# Designing a minibinder for a Planctomycetales aspartic protease

An aspartate sits on a helix beside an exposed strand, a negative charge among methionine, isoleucine and leucine side chains. It marks our site on a clan AA aspartic protease from Planctomycetales. Every structure and outcome here is computed, with the predicted interface judged in place of any measurement.

Target sequence, possibly a single domain: MNGIVDDSRRALVDLRVGRTESEQPSTITVWVDTAFDGFLVFPRTMIEDLGLDQEALAEAILADGRHVTLESYGCHVEWFGKTVAAQVIANEGQLPLLGTELLAEHRLVVDYAARTVALD

Starting binder, 67 residues: RRPRYHYFTFPIEDDDGNERPLFVKVELYDDGSFDWHIIYYPGRDPDYTLSDSMRASIDAKIREKLQ

Predicted structure:
């Protein structure tokens, strides 16, 4: 899978996301965040638009060490020839984030000089 | 009728020649037609009026990404 580094130096990839395995997915540009130890973070309005079902509450640890309880949602992601179930955390940010739960077992290369992203 | 949503980020040059990342929500219908709405474009108010040239560039980029 390939992506780009934008003019704001964000590593971006396009992700195919659906509510269920059988539905046609939506394409969503996500910001790769190697500091996020989860699957996905979406703005709440995007979760509503996609019709994702709320699952369990999730516990998260913020950058300052505080523990919080967050709403979590389920989705399915097309991922290297397979469909994987993923957890989505709602937040108030503008861009969706891609975390290390999906990046695990893959090689991420971000080339800021060439403005390319490769994930294989 | 219910659209399928897509959310793209891509660079778009404004009328002053500055290229900035545009974040758009796309509503794609079963007949292949679509509408789009700006979610975020840095340094511009929500009521920013797009030129015909900018609208054409955004439309063309969305068509490219929907392929």
């Amino acid at each position: 899978m390939n992506g780009i580094v934008d003019d704001s130096r964000r590593a971006l990839v396009d992700l195919r996301v659906g509510r269920t395995e059988s539905e046609q997915p939506s394409t969503i540009t996500v910001w790769v965040d190697t500091a996020f130890d989860g699957f996905l973070v979406f703005p709440r309005t995007m979760i509503e638009d996609l019709g994702l079902d709320q699952e369990a509450l999730a516990e998260a640890i913020l950058a300052d060490g505080r523990h919080v309880t967050l709403e979590s949602y389920g989705c399915h992601v097309e991922w290297f020839g397979k469909t994987v179930a993923a957890q989505v955390i709602a937040n108030e940010g503008q861009l969706p984030l891609l975390g290390t739960e999906l990046l695990a077992e893959h090689r991420l290369v971000v080339d800021y000089a060439a403005r390319t992203v490769a994930l294989d | 009728r219910r659209p399928r949503y897509h959310y793209f980020t891509f660079p778009i040059e404004d009328d002053d020649g500055n290229e900035r990342p545009l974040f758009v929500k796309v509503e794609l219908y079963d007949d292949g037609s679509f509408d789009w709405h700006i979610i975020y474009y840095p340094g511009r108010d929500p009521d920013y009026t797009l030129s015909d040239s900018m609208r054409a560039s955004i439309d063309a980029k969305i068509r490219e990404k929907l392929q």

That aspartate is the target's Asp49, and the binder's first strand pairs with the target strand from Ser26 to Thr29. All substitutions are in the binder. Each candidate is made from, and compared with, the best design so far, which we call the reference.

## Candidate 1

Q: Should we worry that Arg2→Val with Glu19→Leu might wreck binding?

A: No, predicted binding is about the same. Loop residue Arg2 only grazes target Asp49, and valine loses that touch. On the second strand, leucine rests against target Asp7, where glutamate brings a similar charge. The reference stays.

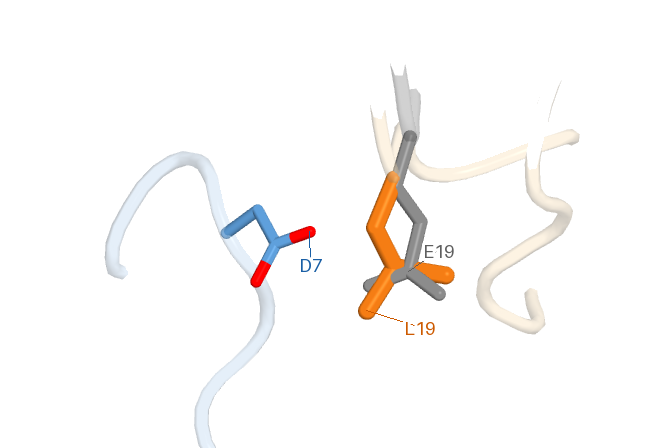
Glu19→Leu beside target Asp7, with the old side chain gray, the new one orange and target residues blue. The close-ups each come from a single predicted structure, whose polar contacts are dashed; the description keeps to bonds found in a majority of the models.

## Candidate 2

Q: Does Arg4→Gln make a better or a worse binder?

A: Neither, by prediction, so the reference stands. Early in the first strand, arginine lies against target Gln24 and hydrogen-bonds to it. Glutamine bonds to the backbone of target Gln24 and Pro25, apparently an even trade.

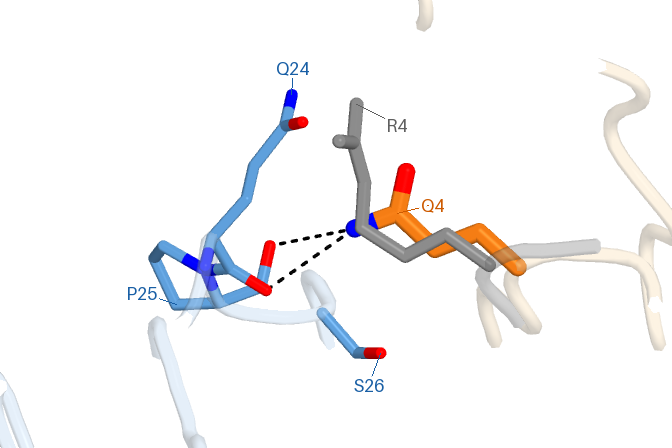
Arg4→Gln with target Gln24, Pro25 and Ser26.

## Candidate 3

Q: In which direction does Thr9→Ile push binding?

A: Far upward in the model, and this becomes the reference. Both residues touch target Leu12 and Thr29 and make a backbone hydrogen bond to Thr29. Isoleucine keeps threonine's strand-friendly branching while replacing the hydroxyl with hydrocarbon, which probably suits the greasy Leu12 better.

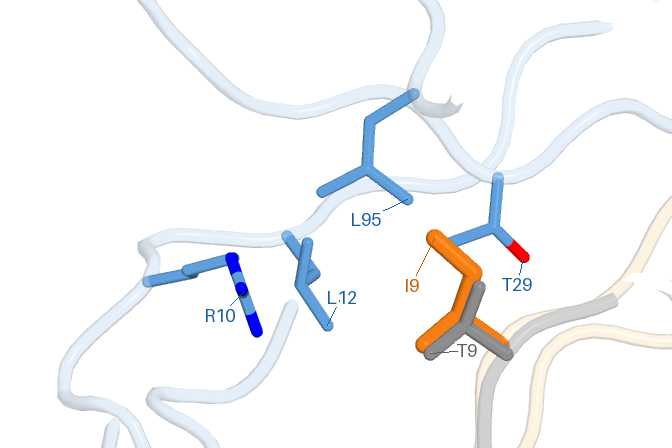
Thr9→Ile with target Arg10, Leu12, Thr29 and Leu95.

## Candidate 4

Q: Is there cause for concern in His6→Asp with Tyr41→Thr?

A: Yes, binding is predicted to worsen, and we drop both. Aspartate keeps histidine's hydrogen bond to the target's Thr27 backbone but leans on Thr27 instead of Ser26. Loop position 41 has no lasting contact either way. The lost ring at position 6 may matter, though the substitutions are not separated.

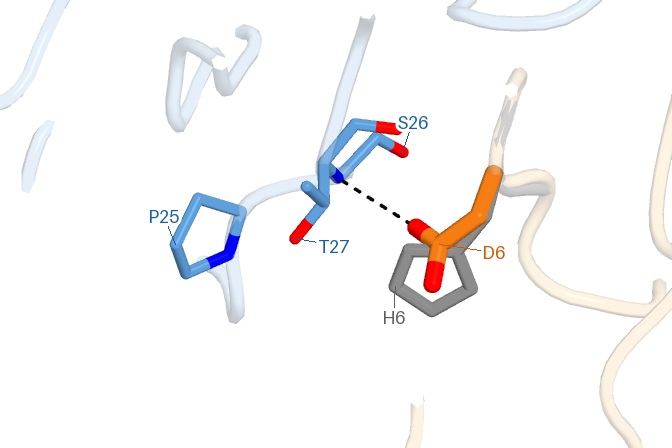
His6→Asp with target Pro25, Ser26 and Thr27.

## Candidate 5

Q: Do Phe8→Leu and Lys25→Arg give a better or a worse binder?

A: A better one, as computed, and both enter the reference. Leucine takes over phenylalanine's contact with target Thr27, while arginine keeps the second strand's salt bridge to target Asp49. Binder Pro11 also gains contact with target Ile4. Neither substitution can claim the credit alone.

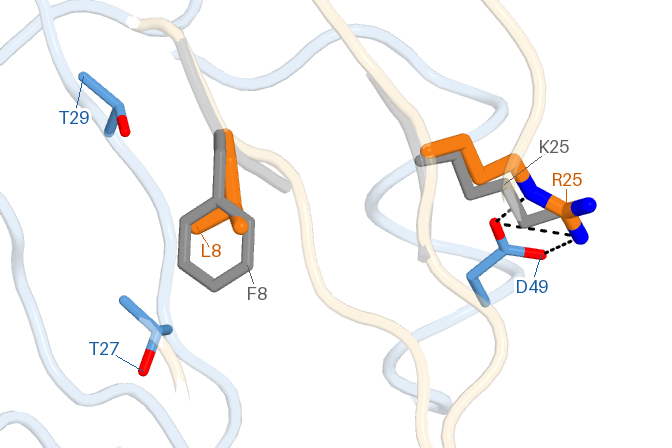
Phe8→Leu and Lys25→Arg with target Thr27, Thr29 and Asp49.

## Candidate 6

Q: Which way do Tyr5→Ser and Tyr7→Phe move binding?

A: Downward, the model says, so both tyrosines stay. Serine keeps the backbone bond to target Ser26 but no longer reaches target Asp49. Phenylalanine retains the strand pairing and nonpolar contacts, adding target Leu50, yet lacks the hydroxyl that bonds to Asp49. A looser hold on that aspartate is a plausible cause.

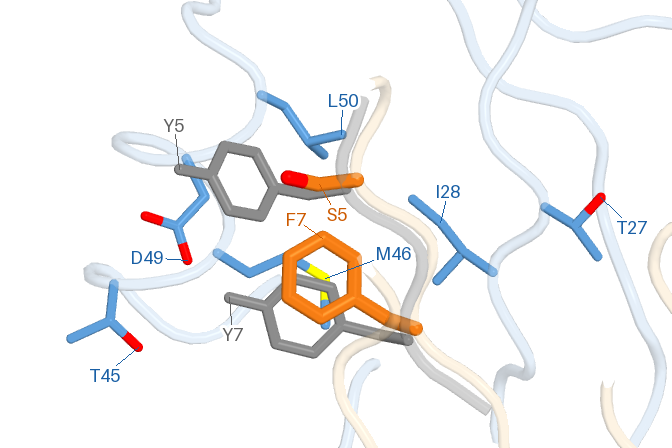
Tyr7→Phe and Tyr5→Ser with target Thr27, Ile28, Thr45, Met46, Asp49 and Leu50.

## Candidate 7

Q: Might Asp45→Leu spoil binding?

A: No, it is predicted to leave binding alone. Neither side chain at this loop position engages the target. A salt bridge appears between binder Glu19 and target Arg115 without evident benefit, and the reference is unchanged.

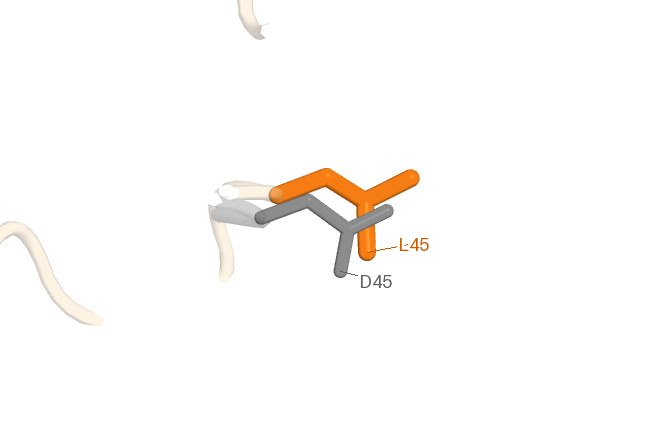
Asp45→Leu, with no target residue near enough to draw.

## Candidate 8

Q: How would you judge Glu19→Val, better or worse?

A: Comparable in predicted binding, so glutamate stays. Valine removes the negative charge near target Asp7 and merely brushes that residue. As candidate 1 suggests, this repulsion seems to cost little.

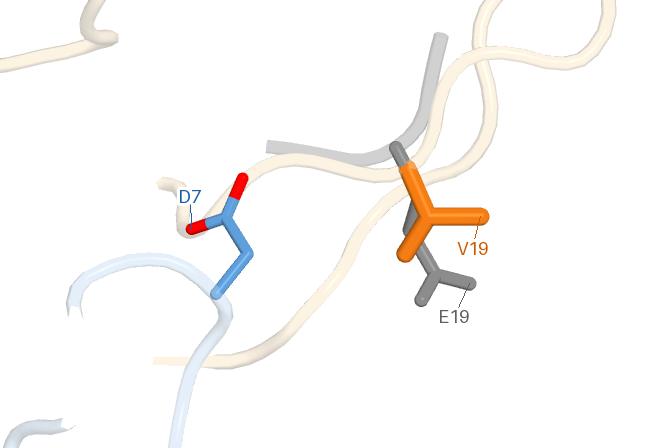
Glu19→Val beside target Asp7.

## Candidate 9

Q: Where do Tyr7→Leu, Ile9→Trp and Phe23→Leu take binding?

A: Far downward by prediction, and none is kept. The model cannot place this binder reliably, so its contacts are unknown. In the reference, these positions meet the target's Ile28, Met46 and Asp49 (Tyr7), Leu12 and Thr29 (Ile9), and Leu95 (Phe23). Lost rings or an oversized tryptophan could be responsible.

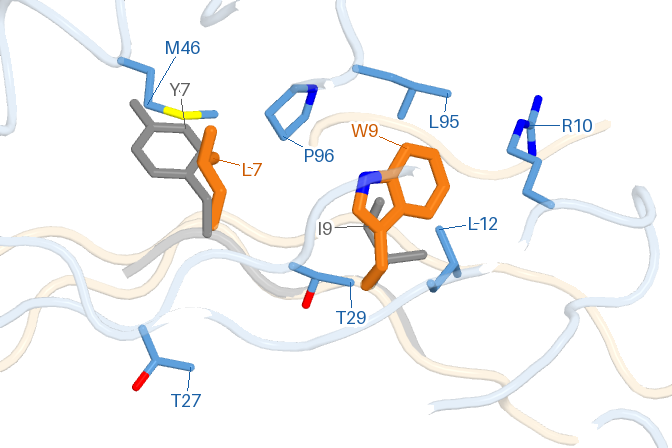
Tyr7→Leu and Ile9→Trp laid onto the earlier design's pose, with target Arg10, Leu12, Thr27, Thr29, Met46, Leu95 and Pro96.

## Candidate 10

Q: Should Tyr5→Arg with Glu19→Met make us uneasy?

A: Yes, predicted binding falls sharply, and the reference stands. Arginine still touches target Asp49 and bonds to its backbone, but forms no salt bridge, and binder Tyr7 stops resting against Asp49. Methionine only skims target Asp7. Since other nonpolar residues at 19 are tolerated, suspicion falls on position 5.

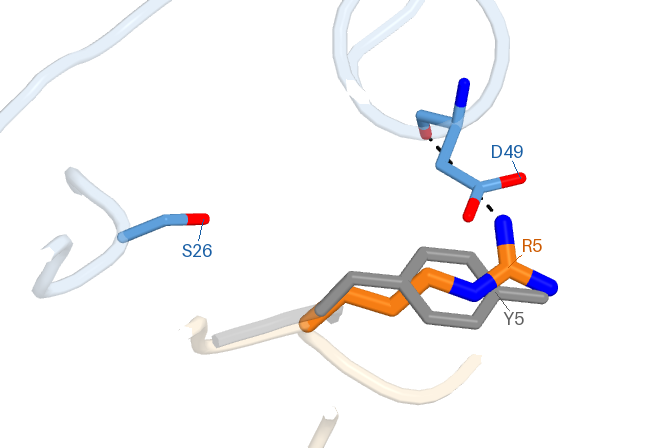
Tyr5→Arg with target Ser26 and Asp49.

## Candidate 11

Q: Is the binder better or worse for Phe23→Leu alone?

A: Worse, as modelled, so phenylalanine remains. Its ring extends from the second strand to target Leu95, whereas leucine hardly reaches target Gln94 and Leu95. The smaller side chain probably leaves this nonpolar contact underfilled.

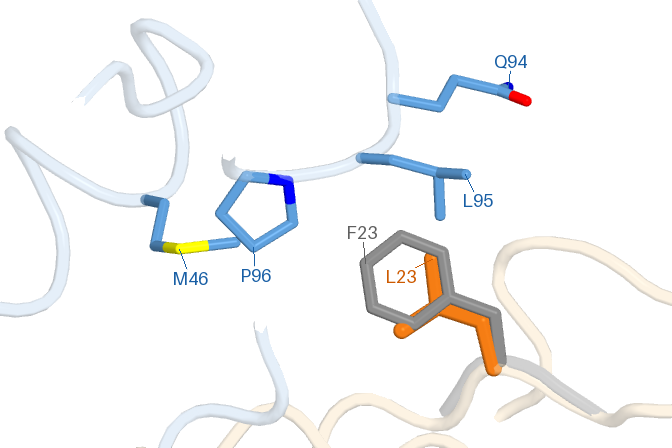
Phe23→Leu with target Met46, Gln94, Leu95 and Pro96.

## Candidate 12

Q: In which direction does His6→Val push binding?

A: Steeply downward in the prediction, with no trustworthy placement of the binder. Histidine lies against target Ser26 and hydrogen-bonds to the Thr27 backbone. Valine offers neither a ring nor a polar group, which may explain the loss. We keep histidine.

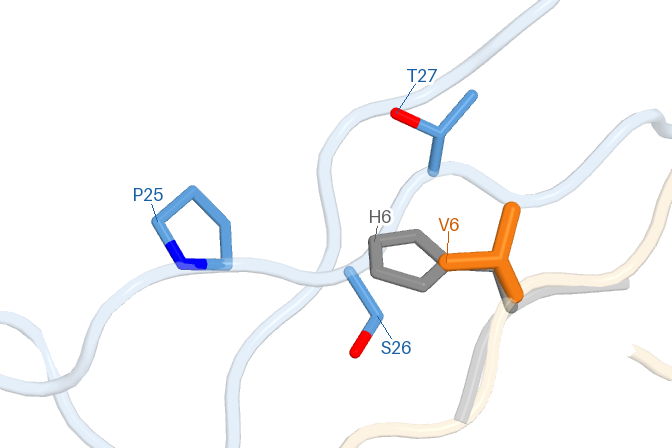
His6→Val with target Pro25, Ser26 and Thr27.

## Candidate 13

Q: Could Tyr7→Leu with Glu19→Arg wreck binding?

A: Yes, it is expected to be far worse, and both are discarded. Again the binder's placement is uncertain. Arginine might complement target Asp7, but leucine lacks tyrosine's broad face for target Ile28 and Met46 and its hydroxyl for Asp49. Tyr7→Leu is shared with candidate 9, making it the likelier cause, though it is never tested alone.

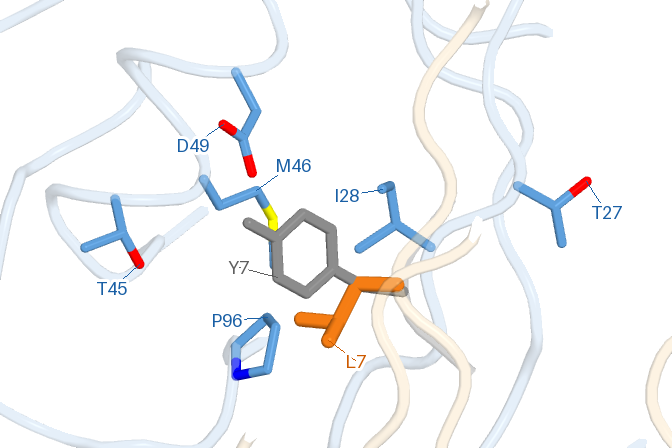
Tyr7→Leu with target Thr27, Ile28, Thr45, Met46, Asp49 and Pro96.

## Candidate 14

Q: Does Leu66→Gln leave us with a better or a worse binder?

A: A worse one, by prediction, and leucine stays. This helix residue only grazes target Thr27, and glutamine loses the touch. So faint a contact hardly explains the result; leucine may help support the binder's own fold.

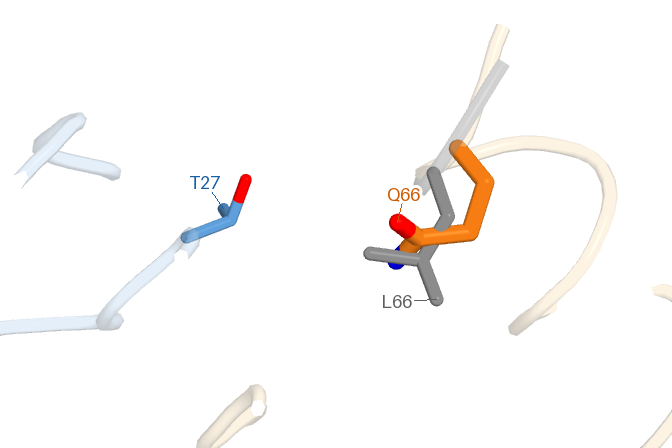
Leu66→Gln near target Thr27.

## Candidate 15

Q: Which way does Arg20→Val send binding?

A: Upward, as computed, giving a new reference. Arginine brushes target Asp7, while valine has no regular partner. Elsewhere, binder Glu19 pairs with target Arg115, Phe23 reaches target Pro96, and Tyr40 meets target Gln94. The benefit looks indirect, perhaps because valine steadies the second strand.

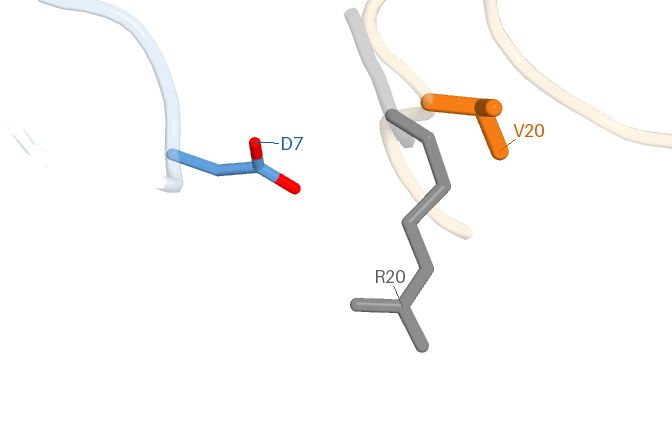
Arg20→Val near target Asp7.

## Candidate 16

Q: Should we fear for binding with Arg4→Gln, Ile39→Leu and Tyr40→Pro?

A: No, they are predicted to enhance it, and all three join the reference. Glutamine again bonds to the backbone of target Gln24 and Pro25. Position 39 stays clear of the target, proline gives up tyrosine's contact with target Gln94, and binder Tyr41 loses a bond to target Arg10. These contacts do not explain the gain. Arg4→Gln alone is neutral in candidate 2, so the loop substitutions may contribute, possibly through stiffening.

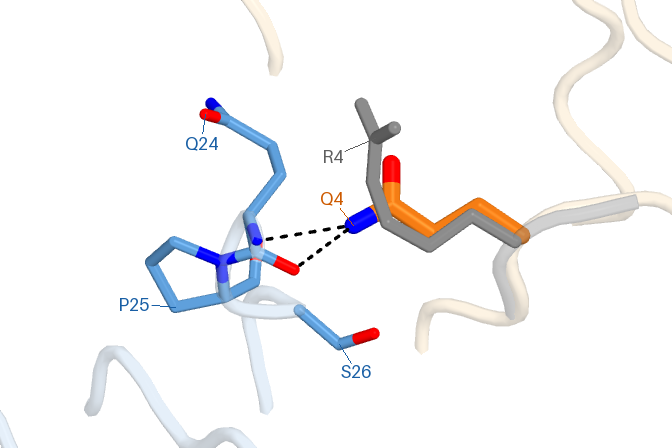
Arg4→Gln with target Gln24, Pro25 and Ser26.

## Candidate 17

Q: What is your verdict on Leu8→Asn, better or worse?

A: Worse in the model, so leucine is retained. It sits against target Thr27, whereas asparagine makes only glancing contact with target Asp14, Thr27, Ile28 and Thr29. Binder Arg44 also loses its salt bridge to target Asp7. With phenylalanine and leucine both serving here, the position seems to prefer nonpolar bulk.

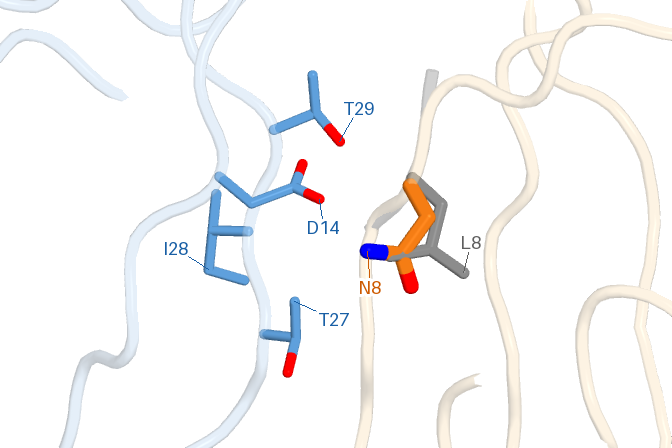
Leu8→Asn with target Asp14, Thr27, Ile28 and Thr29.

## Candidate 18

Q: Where do His6→Asp, Glu19→Val and Phe23→Leu move binding?

A: Far downward, by prediction, and the reference holds. The binder settles in a different position. Aspartate leaves target Ser26 for Thr27, valine forfeits the salt bridge to target Arg115, and position 23 trades target Leu95 for Met46 and Pro96. The substitutions at 6 and 23 each feature in earlier losses, so their costs may combine.

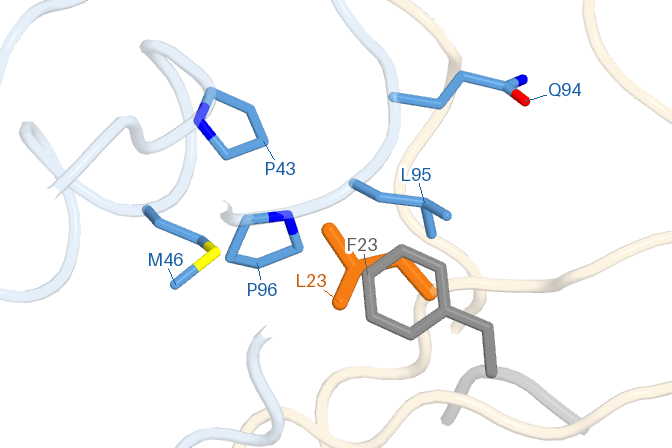
Phe23→Leu with target Pro43, Met46, Gln94, Leu95 and Pro96.

## Candidate 19

Q: Need we worry about Tyr5→Leu with Tyr41→Thr?

A: Yes, binding is predicted to weaken, and neither is kept. Leucine preserves the contacts with target Ser26 and Asp49. Threonine still touches target Leu95 but loses tyrosine's hydrogen bond to target Asp6, while binder Pro42 and Arg44 let go of target Arg10 and Asp7, respectively. The loop's grip appears to loosen, although either substitution could be responsible.

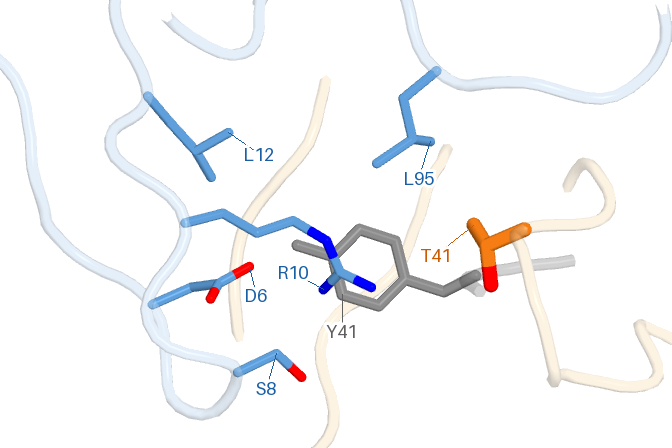
Tyr41→Thr with target Asp6, Ser8, Arg10, Leu12 and Leu95.

## What this target wants

The best design is candidate 16, carrying Arg4→Gln, Phe8→Leu, Thr9→Ile, Arg20→Val, Lys25→Arg, Ile39→Leu and Tyr40→Pro. Its interface is modelled with confidence, and it is predicted to bind far better than the start.

Final sequence: RRPQYHYLIFPIEDDDGNEVPLFVRVELYDDGSFDWHILPYPGRDPDYTLSDSMRASIDAKIREKLQ

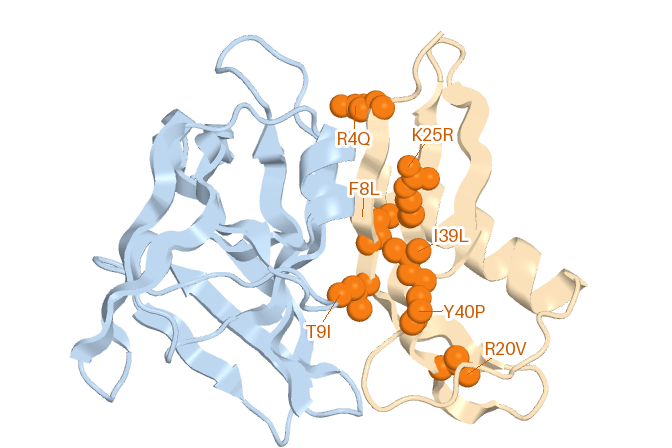
The whole final complex, with the target pale blue, the binder pale orange and side chains that differ from the start as orange spheres.

The predictions favor a binder strand paired with the target's Ser26 to Thr29. Along it, they favor isoleucine at 9 against target Leu12, a nonpolar residue at 8 over target Thr27, and histidine at 6 bonding to that threonine's backbone. Around target Asp49, they favor tyrosines at 5 and 7 and a positive charge at 25, with Tyr7 also covering target Ile28 and Met46. Evidence for those three positions comes only from combined substitutions.

Beyond that strand, the models prefer phenylalanine at 23 against target Leu95, valine at 20 and leucine at 66. The best design's loop adds Tyr41, Pro42 and Arg44, holding target Asp6, Arg10 and Asp7, respectively.

The predictions argue against shrinking the rings at 5, 6, 7 and 23, swapping Tyr5 for arginine, or putting polar residues at 8, 9 or 66. Nonpolar replacements at 19 and 45 bring no computed gain.